The target is the DUF5348 domain-containing protein from Treponema.

Target sequence: MAKETITGQLTFDINSGKFWITEAEEGAPLTSLEFGDTFEVFCNGKWVETGIEITNDDEGNLLFKLKNTNFAGILDGLEVRQEIQKP

Starting minibinder sequence: SRELLRMLLKRLNDAMVIGVFVANGLGPKAFLSEKEKEEIIKKYAKIIRDTRKEIKEVKRALQ

Co-folded model of the target and the binder:
């Protein structure tokens, strides 16, 4: 079984109700991300291990956050990658 | 303006949260029929598309 690194942008897809890694140029969906999945986001010149979680702002509104980072709220367009196994 | 941008980002975030709840059958969305889910997804897909477009326009105007 070969391992593959999927790199792209983080994008929310309402039809699936999930975040996806999508192609930078065309926006084509590459792989979906579940709550609890581990992946990496590029920030401050390095790749940081992260996962998607839900948190609250100061007013109690729900928003999405990337674990181990200060990214919260709008996560679309962040550069991300995940190692997956290909059959 | 920056205030408009904040409002649009909140609208986008709220729509995404609704999408997650519908897709996963969470909260009051757990009791929706498949047709009702489809209608909600269609509605919020439009909201997300329109809001993303407005955000791009507002960001461009702030540069």
């Amino acid at each position: 079984m070969a391992k593959e690194t999927i790199t792209g942008q983080l994008t929310f897809d309402i039809n699936s109700g999930k975040f996806w890694i999508t192609e930078a140029e065309e926006g084509a969906p590459l792989t979906s991300l579940e709550f609890g999945d581990t992946f990496e986001v590029f920030c401050n010149g390095k790749w940081v291990e992260t996962g998607i979680e839900i948190t609250n702002d100061d007013e109690g509104n729900l928003l999405f956050k990337l674990k181990n980072t200060n990214f919260a709220g709008i996560l679309d367009g962040l550069e991300v990658r995940q190692e997956i196994q290909k059959p | 303006s920056r205030e408009l941008l904040r409002m649009l980002l909140k609208r986008l975030n709220d729509a995404m949260v609704i999408g997650v709840f519908v897709a996963n059958g969470l909260g009051p969305k757990a009791f929706l029929s498949e047709k009702e889910k489809e209608e909600i997804i269609k509605k919020y897909a439009k909201i997300i598309r329109d809001t993303r477009k407005e955000i791009k326009e507002v960001k461009r105007a702030l540069q």

All structures and binding outcomes described here are computational estimates, and none has been measured.

What does M16→R do to the starting design, the first baseline, where M16 in binder helix 1 packs against target F12 and F64?

Predicted affinity falls, and the mutant cannot be placed on the target with confidence. A long, positively charged side chain probably fits poorly against these two aromatic rings.

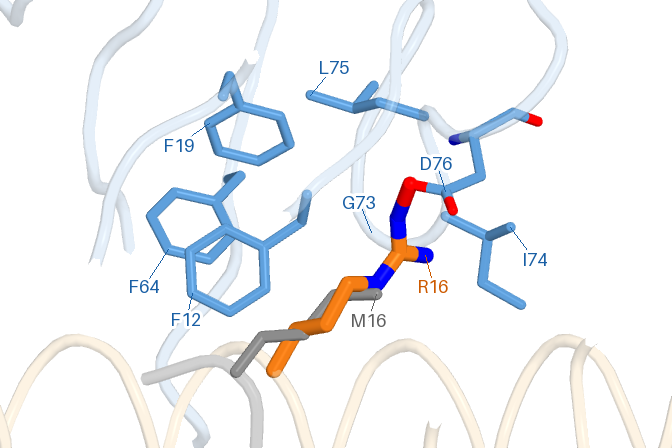
M16→R is shown with the old side chain in gray, the new one in orange and target residues, including F12, F64 and D76, in blue. These views use one predicted model apiece and draw its polar contacts as dashes; the text counts only contacts that most of the models share.

Binder R6, also in helix 1, makes no lasting contact with the target. How does R6→K fare?

Predicted affinity is about the same, so the baseline stays. Lysine finds no steady partner either, and although binder V20 loses its contact with target F35, exchanging positive residues outside the interface appears to matter little.

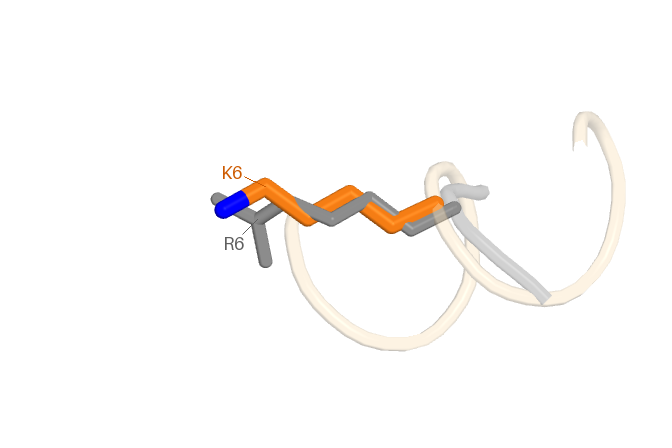
R6→K is shown with no target residue near enough to draw.

In helix 1, binder N13 hydrogen-bonds to the backbone of target L62 and rests against L63, while binder F21 lies against target L62. What follows from N13→Y/F21→H?

The pair lowers predicted affinity and leaves no reliable model of the complex. Tyrosine may forfeit the backbone hydrogen bond, and histidine offers a less hydrophobic ring, but their effects cannot be separated.

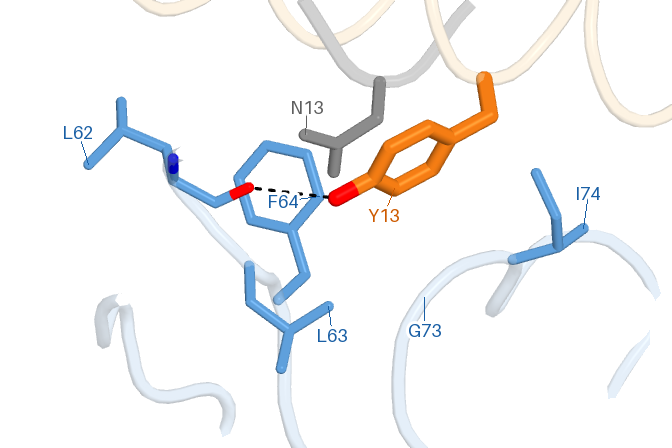
N13→Y is shown near target L62, L63 and F64.

What happens with L12→R, which replaces a helix 1 leucine that leans on target I74?

Predicted affinity falls, and the binder's position becomes uncertain. Leucine against isoleucine is a natural hydrophobic pairing, which a charged side chain likely disrupts even with the acidic target D76 nearby.

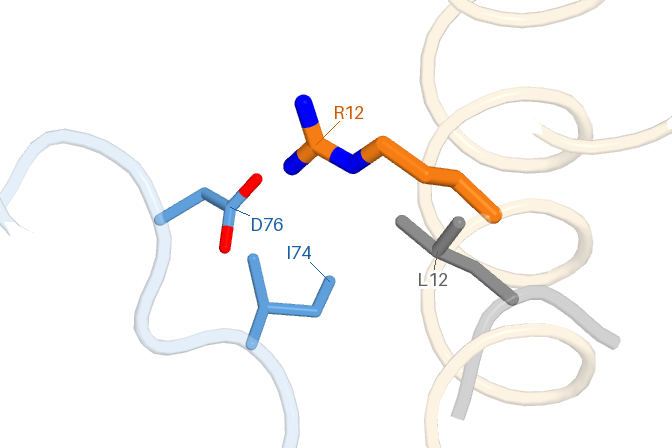
L12→R is shown beside target I74 and D76.

Binder A45, in helix 2, only grazes target I14. What is the effect of A45→F?

There is a fall in predicted affinity. No dependable bound arrangement emerges, so there are no contacts to explain why the ring is unfavorable in this design.

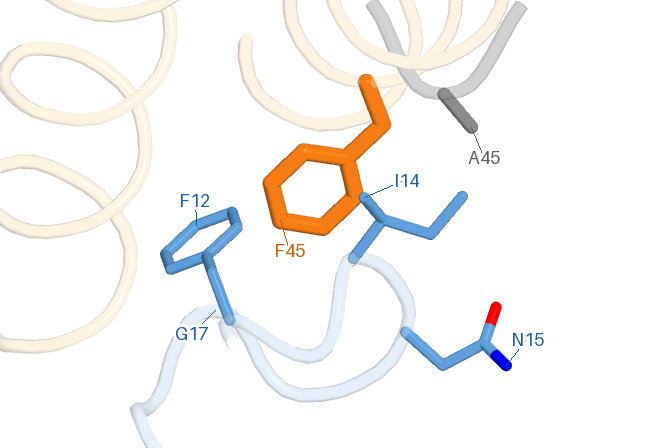
A45→F is shown with target F12, I14, N15 and G17.

Binder A15 brushes the same target residue, I14, from helix 1. How does A15→R compare with the baseline?

Its predicted affinity is lower, and where it would sit on the target is unclear. Arginine's bulk or charge may be hard to accommodate at this edge of the interface.

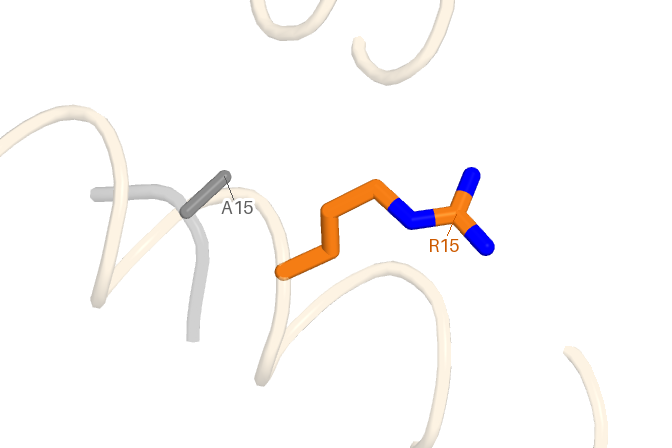
A15→R is overlaid on the baseline's pose, with no target residue close enough to draw.

What does L12→K/F21→Y do in helix 1, where the leucine contacts target I74 and the phenylalanine contacts target L62?

Predicted affinity falls, with no convincing placement of the binder. A charge at position 12 is a plausible cause, given the result with arginine, though the tyrosine could also contribute.

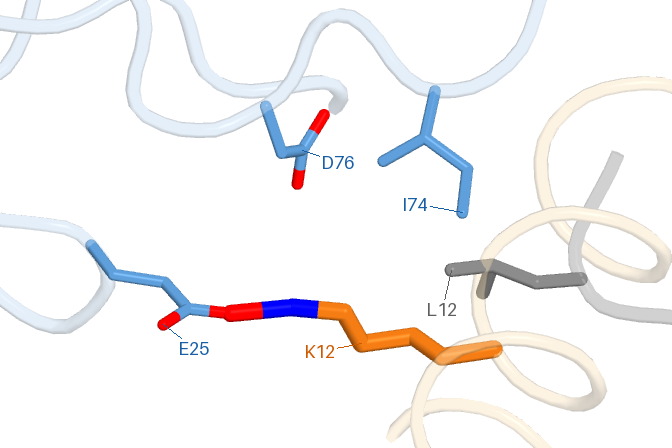
L12→K is shown with target E25, I74 and D76.

Binder M16 in helix 1 still rests on target F12 and F64. What comes of M16→Q?

Predicted affinity rises sharply, and this mutant becomes the baseline. Q16 keeps the packing against target F12, gives up F64 and forms a hydrogen bond to target D76. Glutamine is close to methionine in length and ends in a neutral amide, so it probably suits a site bordered by both a ring and a carboxylate in a way the longer, charged arginine does not.

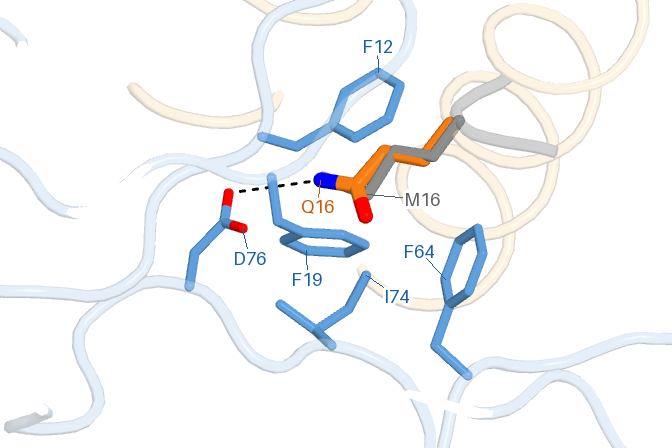
M16→Q is shown among target residues including F12, F64 and D76.

Binder G19, in helix 1, lies just within reach of target F12, I14 and G17. How does the design respond to G19→L?

Its predicted affinity falls. The leucine packs against target F12 and I14, but binder Q16 loses its hydrogen bond to target D76, and binder I41 loses its contact with target I14. The added bulk seems to shift the binder, costing more elsewhere than it gains locally.

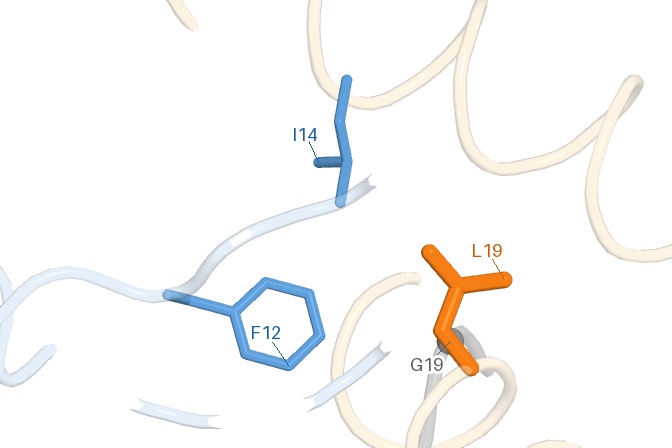
G19→L is shown beside target F12 and I14.

What is the result of L12→F/F21→Y, which alters the helix 1 residues facing target I74 and L62, respectively?

Predicted affinity falls below the baseline. Binder F12 touches target I74 and D76, and binder Y21 still meets target L62. Binder Q16 now hydrogen-bonds to the backbone of target G73 instead of to D76. The ring at position 12 may disturb the pairing with D76, although neither substitution is tested alone.

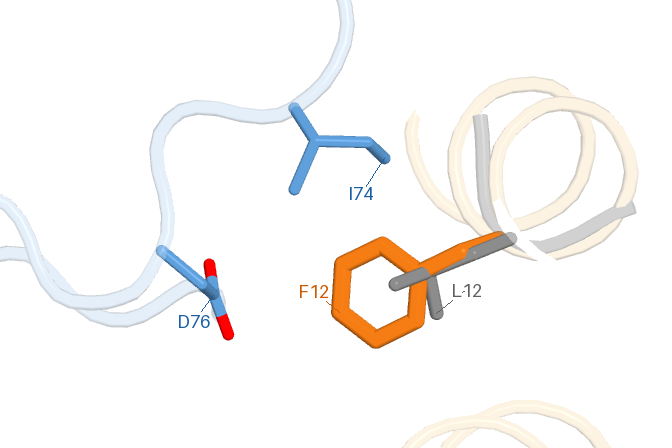
L12→F is shown next to target I74 and D76.

How does F21→M fare, replacing the helix 1 ring that lies against target L62?

Predicted affinity holds roughly steady, and the baseline keeps F21. Methionine makes only glancing contact with target L62, which suggests that close packing from this position contributes little.

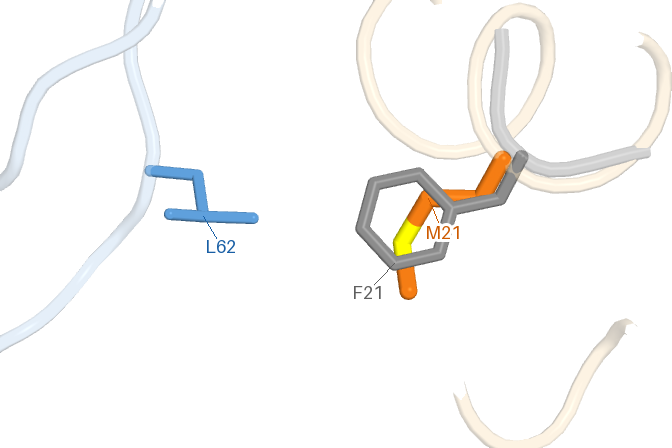
F21→M is shown with target L62.

In helix 1, binder L12 sits against target I74, and binder N24 skims target G17. What does L12→N/N24→T bring?

It brings a steep fall in predicted affinity. N12 still contacts target I74, but T24 has no consistent partner, and binder V20 loses touch with target F35. A polar amide is probably a poor replacement for leucine against isoleucine, though the change at position 24 may share the blame.

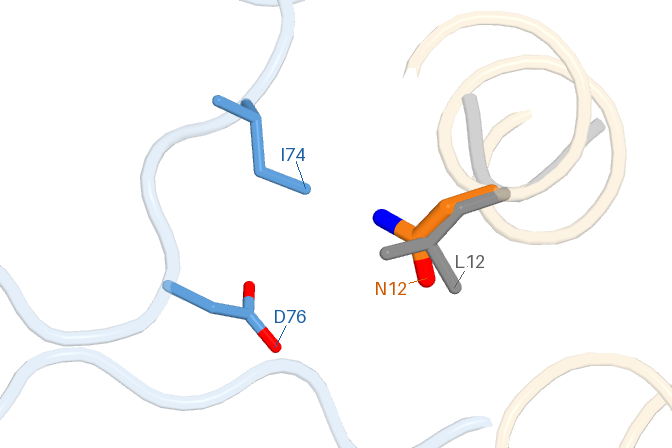
L12→N is shown near target I74 and D76.

What happens when L12→R/A15→T changes both the helix 1 leucine on target I74 and the alanine that lightly touches target I14?

Predicted affinity falls far below the baseline, and the complex can no longer be modelled with confidence. This agrees with the earlier result for arginine at position 12, while threonine's share remains unknown.

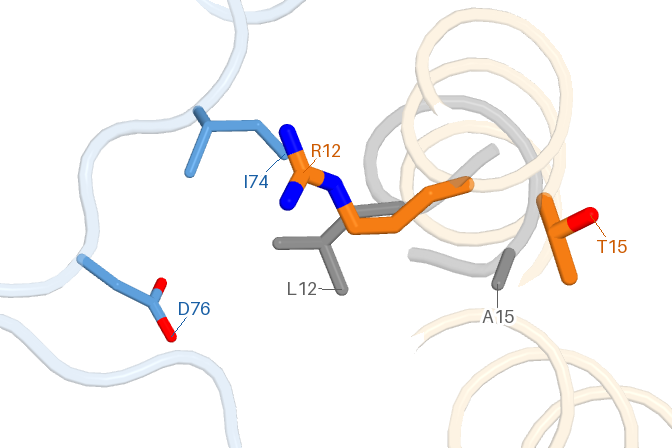
L12→R/A15→T is shown with target I74 and D76.

Binder V20, in helix 1, nestles against target F12, F35 and F64. What is the outcome of V20→F?

Predicted affinity rises, and F20 joins Q16 in the baseline. The new ring keeps valine's partners and also reaches target I54. It likely fills this aromatic, hydrophobic patch more completely than the short valine can.

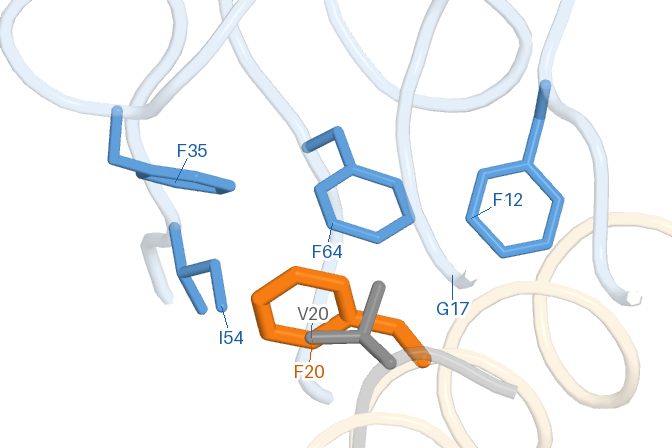
V20→F is shown among target F12, G17, F35, I54 and F64.

In this baseline, binder N24 in helix 1 hydrogen-bonds to the backbone of target G17. Where does N24→H leave the design?

Predicted affinity falls. Histidine also bonds to the backbone of target G17, so the contacts do not account for the difference. The smaller amide may simply fit more comfortably.

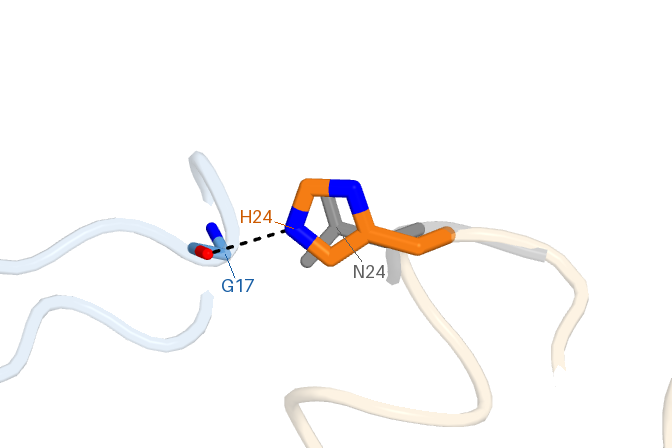
N24→H is shown beside target G17.

What does A45→Y do in helix 2, where alanine has only a faint contact with target I14?

Predicted affinity is essentially unchanged, and A45 stays. Tyrosine packs against target I14 without evident benefit. A large ring can apparently fit here, so size alone is unlikely to explain the result for phenylalanine, which comes from a different baseline.

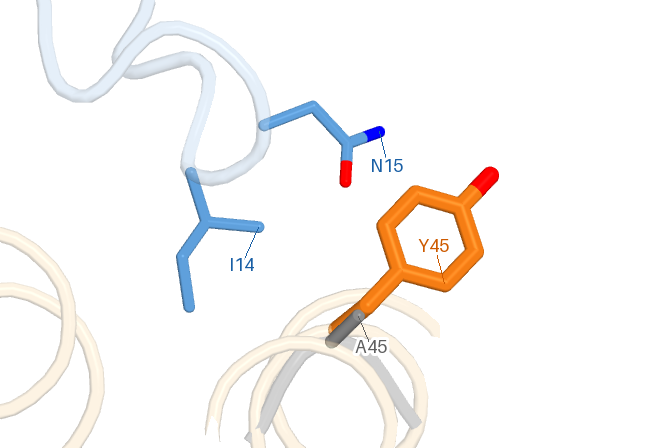
A45→Y is shown with target I14 and N15.

Binder V17 in helix 1 contacts target L62 and F64, while K29 in the binder's loop has no regular target partner. How does V17→I/K29→A turn out?

Predicted affinity rises, and both substitutions are carried forward. I17 keeps target L62 and F64 and adds L63, while A29 makes no steady contact. Binder F21 loses a contact that it has with target I54 in the preceding baseline. Isoleucine's extra carbon plausibly improves packing along the target strand, but a contribution from the loop substitution cannot be excluded.

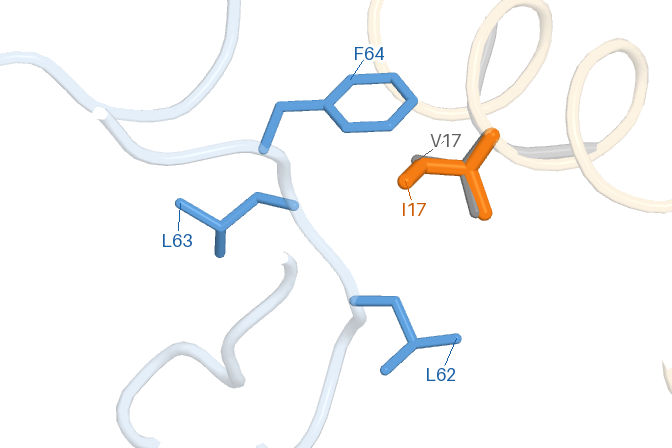
V17→I is shown against target L62, L63 and F64.

The best design overall carries M16→Q/V17→I/V20→F/K29→A. Its predicted affinity is far above that of the start, and its interface is modelled with confidence.

Final minibinder sequence: SRELLRMLLKRLNDAQIIGFFVANGLGPAAFLSEKEKEEIIKKYAKIIRDTRKEIKEVKRALQ

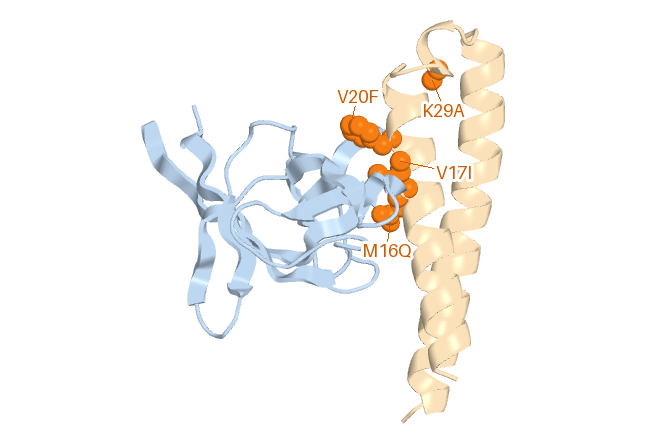
The whole final complex is shown with the target in pale blue, the binder in pale orange and the side chains that differ from the start as orange spheres.

For this target, the predictions favor a helix 1 that combines fitted hydrophobic side chains with well-placed neutral amides. Binder L9 and L12 cover target I74, and an aromatic ring at binder position 20 meets target F12, F35, I54 and F64. A branched hydrophobic residue at binder position 17 lies along target L62, L63 and F64. Glutamine is preferred at position 16, where it both touches target F12 and bonds to D76, while binder N13 and N24 bond to the target backbone at L62 and G17.

Helix 2 supports this face through contacts that no substitution here tests. Binder I41 and I48 rest on target I14, with I48 also reaching target F12. Binder R52 bonds to the backbone of target F12 and forms a salt bridge with D76, and binder K56 pairs with target E25 and E26.

The predictions argue against arginine at binder positions 12, 15 and 16, leucine in place of glycine at 19, and histidine at 24. Every mutant that replaces L12 has lower predicted affinity, though most carry a second substitution. Lysine at 6, methionine at 21 and tyrosine at 45 are tolerated without gain, whereas phenylalanine at 45 is disfavored in the starting design. Added bulk appears most useful where it extends hydrophobic packing around target F64 and leaves the bond from binder Q16 to target D76 intact.